Changes to a minibinder against an Anaeromyxobacter DUF4265 protein

The target was a DUF4265 domain-containing protein from Anaeromyxobacter.

Target sequence: MTVELEAAEGLVRVRVPLDRSPGEPGPAEDWIWAEPLGSGRFRVESCPFFAYGVSRDDVVSAAGAEGEESPRLEHVVEKGGHRTLRLALGPGAELGARPVQGLLERLLEVGCTHELLRPKIVAIDVPPEADLALVAELLQERAREGTLLWEWADPMPC

Starting binder: MFVAYYNTFELDSEEEKEEILRLMEKYGGSSPEDRERFHAPLKEVVQELQDAGELDDPDAYRQ

Backbone model:
């Protein structure tokens, strides 16, 4: 089945529009990796870093403009049951430091993988079977120590 | 602010919705003030990427 999974990993980039005020610095779009399902539908395979309400395993609709390689996300069609949290490392914390690596290891032990927006933003995938309350408390313990800030990027599984 | 909400709290299950809302109230993080606090370090990362000419190249900054 490894060969079949590698073929299914033929993922495409999907652009995720952001509501950016005129003159505000920052990207106009977020990006996600997604599996094409046909008929303008895609299964989300990565965590957004800026948008809210989109998680891994969601099915989204997206459409392209003529001549563009990547379609733009229109709607979440179906929630996949995953949640997304995001953290930002504080001024004295580094991703490679033991307390941060220990947190990421603990998150993995309870079922959560992560993605990095270098150098200090981490998106955390919380699959349906993972205990959201436990994950939130693990992050909050580090936040109380001043190690990080965190937010609810997409707390609703459905 | 980098805001786009693609999901709302208009869910079918009141019990699941209430539990999630309880957690959000317990830990905070959903108020405009809380989100502004999180966005400060995010804006720093964005400015750093923009200064490096990398902001529109997701392969340059995401892992």
């Amino acid at each position: 089945m490894t060969v079949e999974l590698e073929a299914a990993e033929g993922l495409v980039r999907v652009r995720v529009p952001l509501d950016r005020s005129p003159g505000e610095p920052g990207p106009a779009e977020d990006w996600i990796w997604a599996e094409p399902l046909g008929s303008g539908r895609f299964r989300v395979e990565s965590c957004p870093f800026f948008a809210y309400g989109v998680s891994r395993d969601d099915v989204v609709s997206a459409a392209g403009a003529e001549g563009e390689e990547s379609p733009r996300l229109e709607h979440v069609v179906e929630k996949g049951g995953h949640r997304t949290l995001r953290l930002a490392l504080g001024p004295g914390a580094e991703l490679g430091a033991r307390p941060v690596q220990g947190l990421l290891e603990r998150l993995l032990e309870v079922g959560c993988t992560h993605e990095l927006l270098r150098p200090k933003i981490v998106a955390i995938d919380v699959p349906p079977e993972a205990d959201l309350a436990l994950v939130a408390e693990l992050l909050q313990e580090r936040a109380r120590e001043g190690t990080l800030l965190w937010e609810w990027a997409d707390p609703m599984p459905c | 602010m980098f805001v786009a909400y693609y999901n709302t709290f208009e869910l079918d299950s009141e019990e699941e919705k209430e539990e999630i809302l309880r957690l959000m109230e317990k830990y905070g993080g959903s108020s405009p003030e809380d989100r502004e606090r999180f966005h400060a370090p995010l804006k720093e990362v964005v400015q750093e990427l923009q200064d490096a000419g990398e902001l529109d190249d997701p392969d340059a900054y995401r892992q």

All structures and binding outcomes here were computed, not measured in a lab.

1. The first mutant combined Y27F and R35F. In binder helix 1, Y27 lay against target A136, E137, Q140, W150 and W152 and hydrogen-bonded to E137, while R35 in helix 2 grazed target Y52 and E151. Incorporating both was predicted to reduce affinity, so the starting design remained the running best. F27 kept the packing without the hydrogen bond, F35 found no lasting partner, and the binder shifted. Either change could have been responsible.

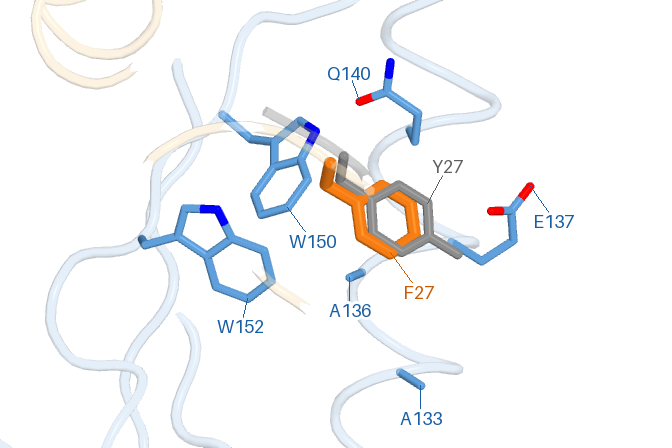
Y27F near target E137, W150 and W152, with the old side chain gray, the new one orange and target residues blue. These views use one predicted model apiece and draw its polar contacts as dashes; some don't hold up in repeat predictions, and the text doesn't count them.

2. Next came L11W and F38S. Binder loop residue L11 touched target M156 and C158, and F38 in helix 2 sat against target R86, L87, A88, L149, W150 and E151. In the modelled complex, this pair was affinity-reducing and was dropped. Neither replacement held a steady contact, and the binder moved. Serine was probably too small to replace the ring, and tryptophan may also have fitted poorly.

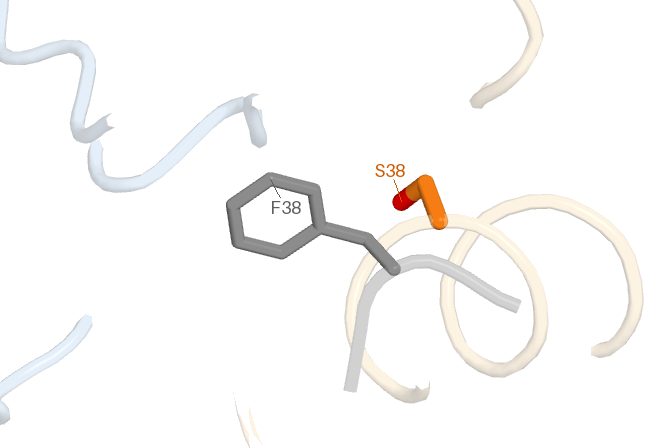
F38S, with the old binder overlaid on the new pose.

3. Y27R and Y61R replaced two binder tyrosines, one beside target E137 and the other resting on target L117 with a backbone hydrogen bond to R118. The prediction was that they strongly disfavored complex formation, and neither was kept. No reliable bound arrangement emerged, so contacts could not explain the result.

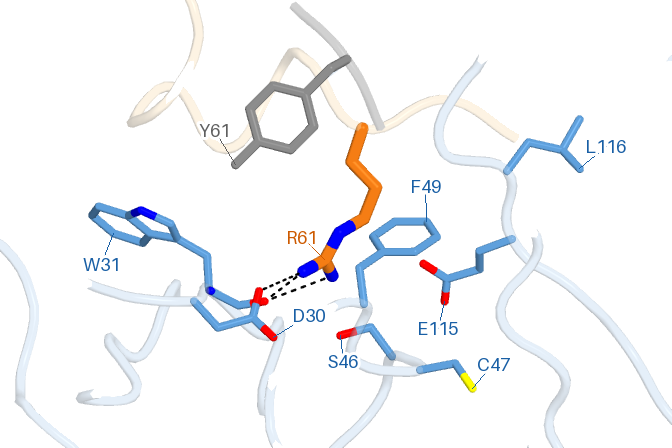
Y61R with target D30, W31, F49 and L116.

4. Y5D and Y27L changed a binder loop tyrosine that touched target Y52, along with the helix 1 tyrosine bonded to target E137. Predicted binding afterward was about the same, and the running best stood. D5 lost its contact, but L27 retained most of the packing and binder K26 gained a salt bridge to target E137, possibly offsetting the losses.

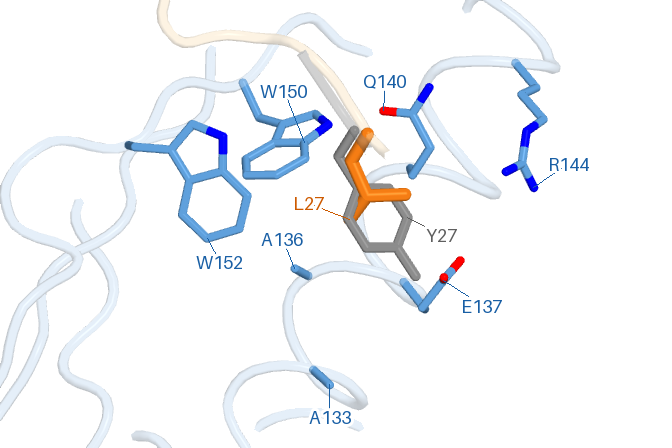
Y27L beside target A136, E137, W150 and W152.

5. M24R altered a helix 1 methionine lying against target W152 and P155. It was flagged as a large predicted affinity gain and became the running best. R24 preserved that packing and added hydrogen bonds to the backbone of target P155 and M156. Arginine probably suited the site because its long stem could substitute for methionine while its tip donated hydrogen bonds to carbonyl oxygens.

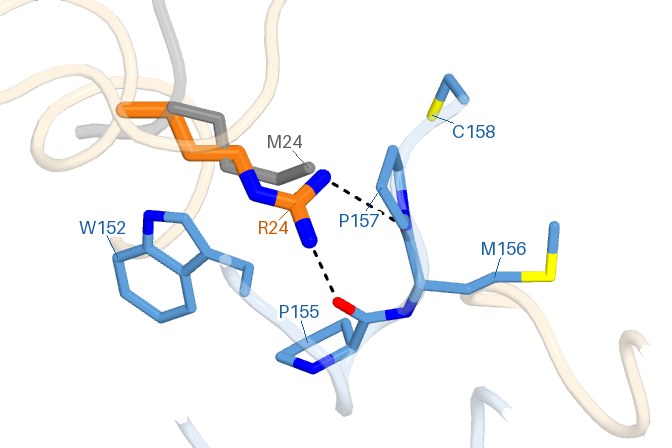
M24R beside target W152, P155 and M156.

6. R24L and G29F replaced that arginine and a binder loop glycine whose backbone hydrogen-bonded to target W152. Incorporating them was predicted to reduce affinity sharply, so both were discarded. L24 still touched target W152 and P155 but lacked arginine's hydrogen bonds, F29 only brushed W152, and the binder shifted. Lost hydrogen bonding at either position could have contributed.

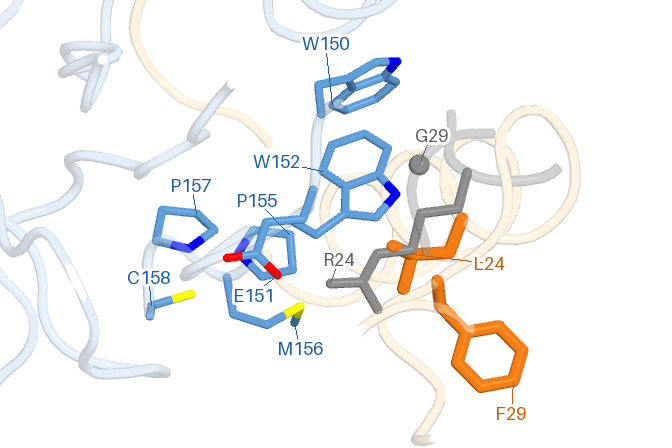
R24L and G29F with target W152, P155 and M156.

7. V3H was paired with Y27M. Binder V3, in the N-terminal loop, touched target F50 and Y52 and shared a backbone hydrogen bond with D19; binder Y27 now rested on target A133, A136 and E137. In the modelled complex, this mutant was strongly affinity-reducing and was set aside. H3 kept valine's contacts and bonded to the backbone of target F50, while binder A4 lost its own bond there. M27 still packed against the target, so the contacts did not readily explain so large a loss.

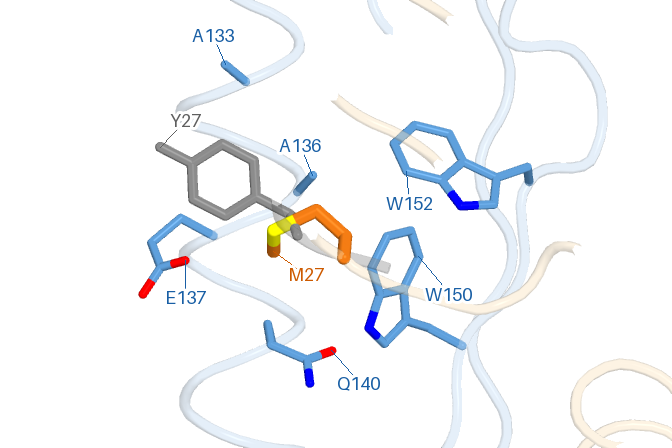
Y27M near target A136, E137, W150 and W152.

8. V3L and R24S changed the valine on target F50 and Y52 and the arginine bonded to target P155 and M156. Together they were computed to strongly disfavor complex formation, and the running best stayed. The binder shifted, and neither new residue maintained a contact. Serine presumably lacked arginine's reach, although leucine may also have disturbed the N-terminal fit.

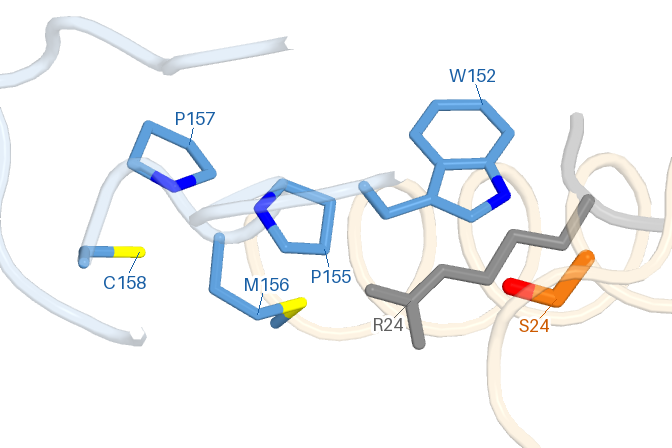
R24S with target W152, P155 and M156.

9. Y27F returned alone, removing the hydroxyl from the ring on target A133, A136 and E137. Predicted binding was essentially unchanged, and tyrosine stayed. F27 touched the same residues, suggesting that the hydroxyl contributed little in this background.

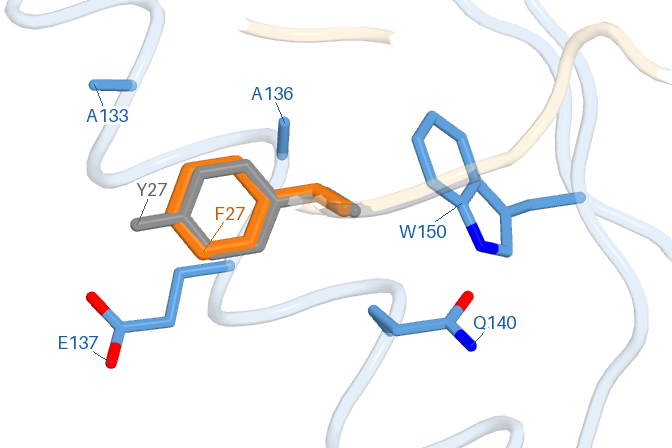
Y27F beside target A133, A136 and E137.

10. D12Y came with L23V. Binder loop residue D12 formed a salt bridge with target R83, and L23 in helix 1 touched target L132, A133 and W152. The pair was flagged as a predicted affinity gain and joined M24R in the running best. Y12 lay against target K79, G81, R83 and P155 and hydrogen-bonded to D154 and the H82 backbone. Binder T8 gained hydrogen bonds too, while V23 kept leucine's partners. A ring with a polar tip plausibly offered more than the salt bridge had, but neither change was tested alone.

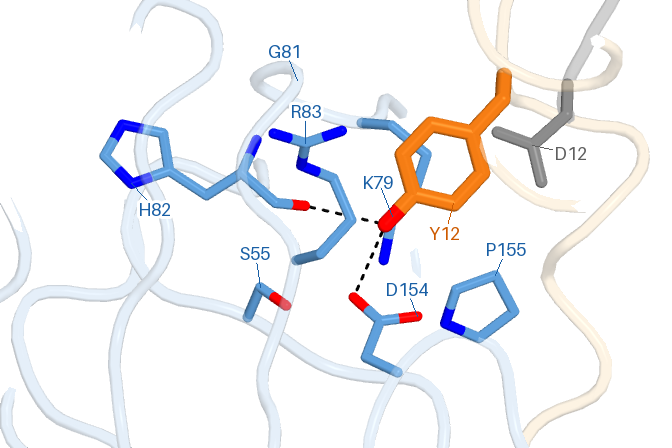
D12Y among target K79, H82, R83 and D154.

11. E48L replaced a helix 2 glutamate that scarcely reached target P119. Incorporating it was predicted to leave affinity about level, so it was not adopted. L48 did settle against P119, but that small nonpolar contact apparently added little.

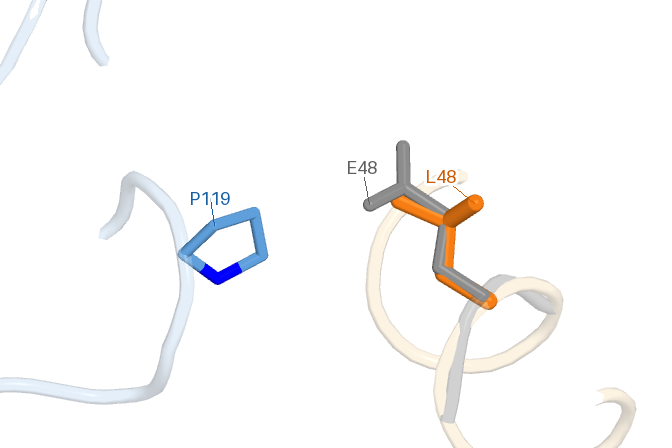
E48L next to target P119.

12. F38E replaced the helix 2 ring nestled against target R86 to A88, I121 and L149 to E151. In the modelled complex, this change was strongly affinity-reducing and was rejected. E38 merely skimmed target W152, and some of the binder's N-terminal contacts rearranged. Like the earlier mutant containing F38S, this suggested that the patch needed a large hydrophobic group. Burying a carboxylate near target E151 would probably also be costly.

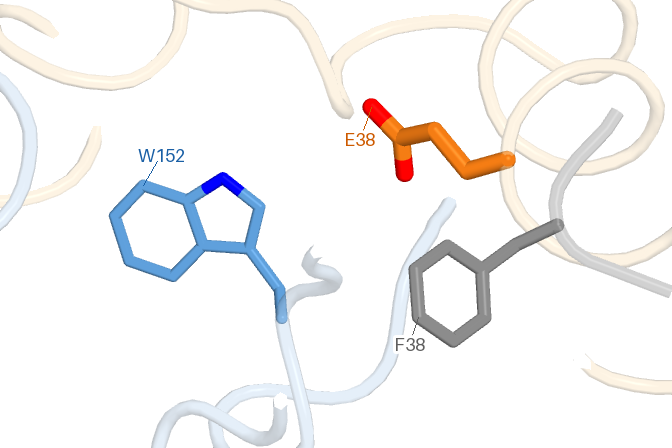
F38E and target W152, with the old binder overlaid on the new pose.

13. S30L changed a serine between the binder's helices that touched target W152 and P157 and shared a backbone hydrogen bond with C158. It was expected to strongly disfavor complex formation, so serine stayed. L30 lost those contacts and only grazed target L149, W150 and E151. The bulkier side chain may have kept the loop from lying against the target's C-terminal tail.

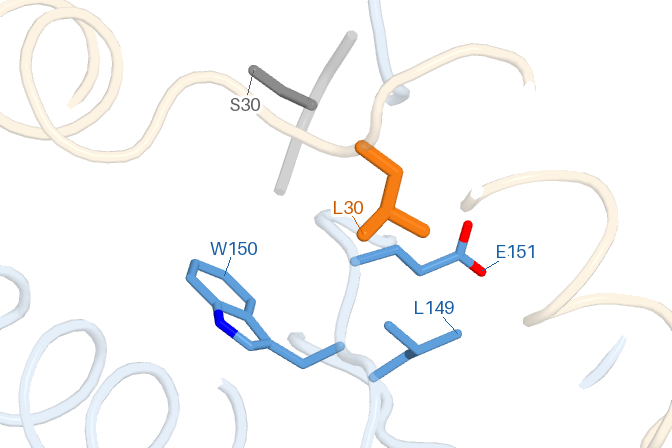
S30L near target L149, W150 and E151, with the old binder overlaid on the new pose.

14. Y27E put an acid in place of the ring on target A133, A136 and E137. Computed binding was about the same, and the change was not kept. E27 still touched A136 and E137, despite sharing the latter's negative charge. This position probably contributed little to holding the complex together.

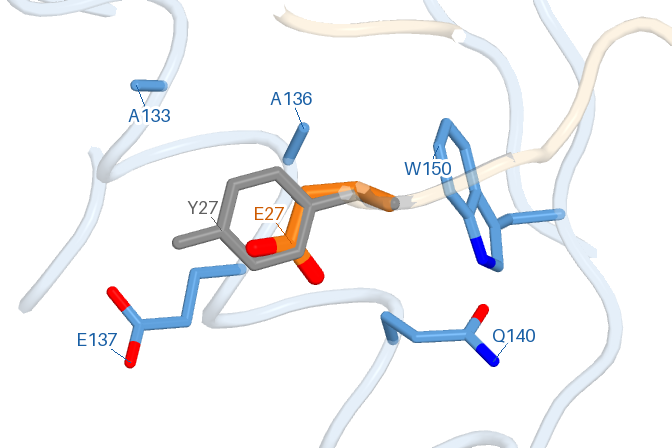
Y27E beside target A133, A136 and E137.

15. A60G removed a methyl group in the binder's C-terminal loop, where the backbone hydrogen-bonded to target R118. It was flagged as roughly neutral for predicted affinity, and alanine stayed. G60 made the same bond, consistent with an interaction that needed no side chain.

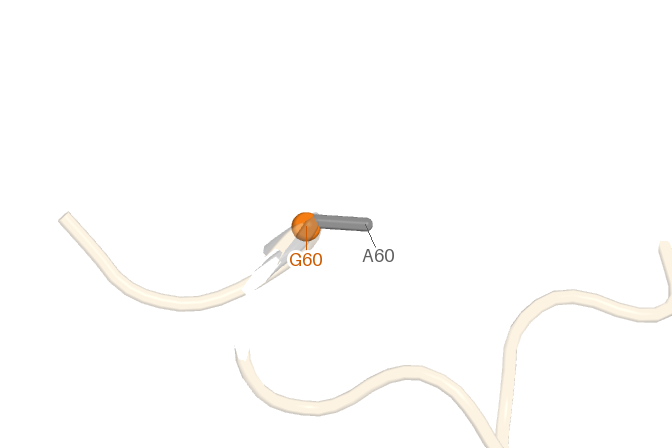
A60G in the binder.

16. Y61Q and Q63F altered the same loop. Binder Y61 touched target L117 and paired with the R118 backbone, while binder Q63 touched target L116 and R118 and paired with the L116 backbone. Incorporating both was predicted to make little difference to affinity, leaving the running best in place. Both replacements kept these contacts, probably because backbone pairing mattered more here than side-chain identity.

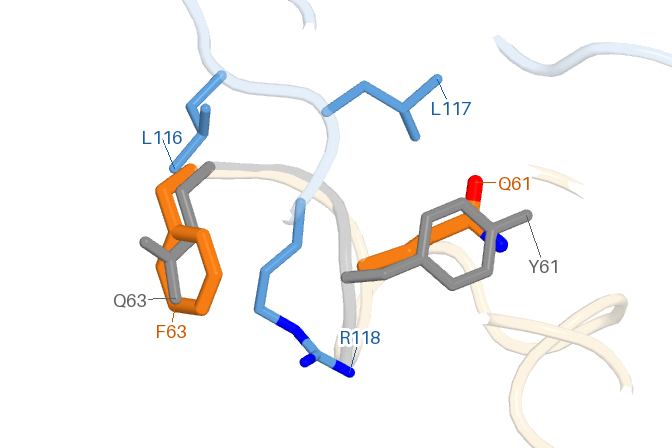
Y61Q and Q63F along target L116, L117 and R118.

The best design overall carried D12Y, L23V and M24R and was predicted to bind far better than the start.

Final binder: MFVAYYNTFELYSEEEKEEILRVREKYGGSSPEDRERFHAPLKEVVQELQDAGELDDPDAYRQ

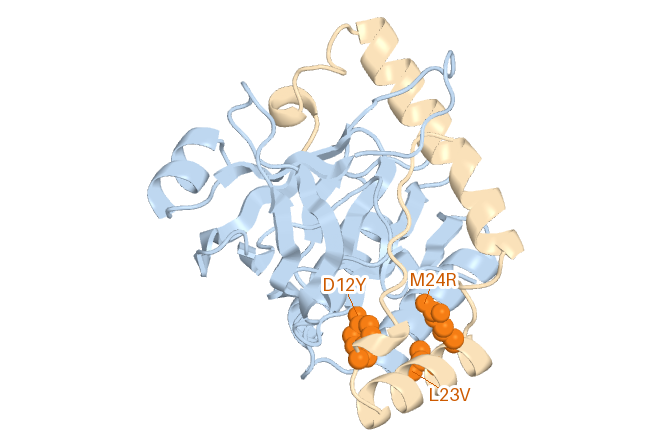
The final complex, with the target pale blue, the binder pale orange and the side chains from D12Y, L23V and M24R as orange spheres.

The predictions favored a binder with arginine at 24 to reach the backbone of target P155 and M156, phenylalanine at 38 to cover the patch around target A88 and L149, and a small residue such as serine at 30 beside the target's tail. They also favored tyrosine at 12, near target R83 and D154, together with valine at 23. Binder V3 and G29 looked worth preserving, although each was changed only alongside another residue.

Binder positions 48, 60, 61 and 63 tolerated the changes in the neutral mutants, as did position 27 with phenylalanine, leucine or glutamate. The clearest things to avoid were an acid at 38 and leucine's bulk at 30. Paired changes that removed R24, or placed arginines at both 27 and 61, also brought large predicted losses.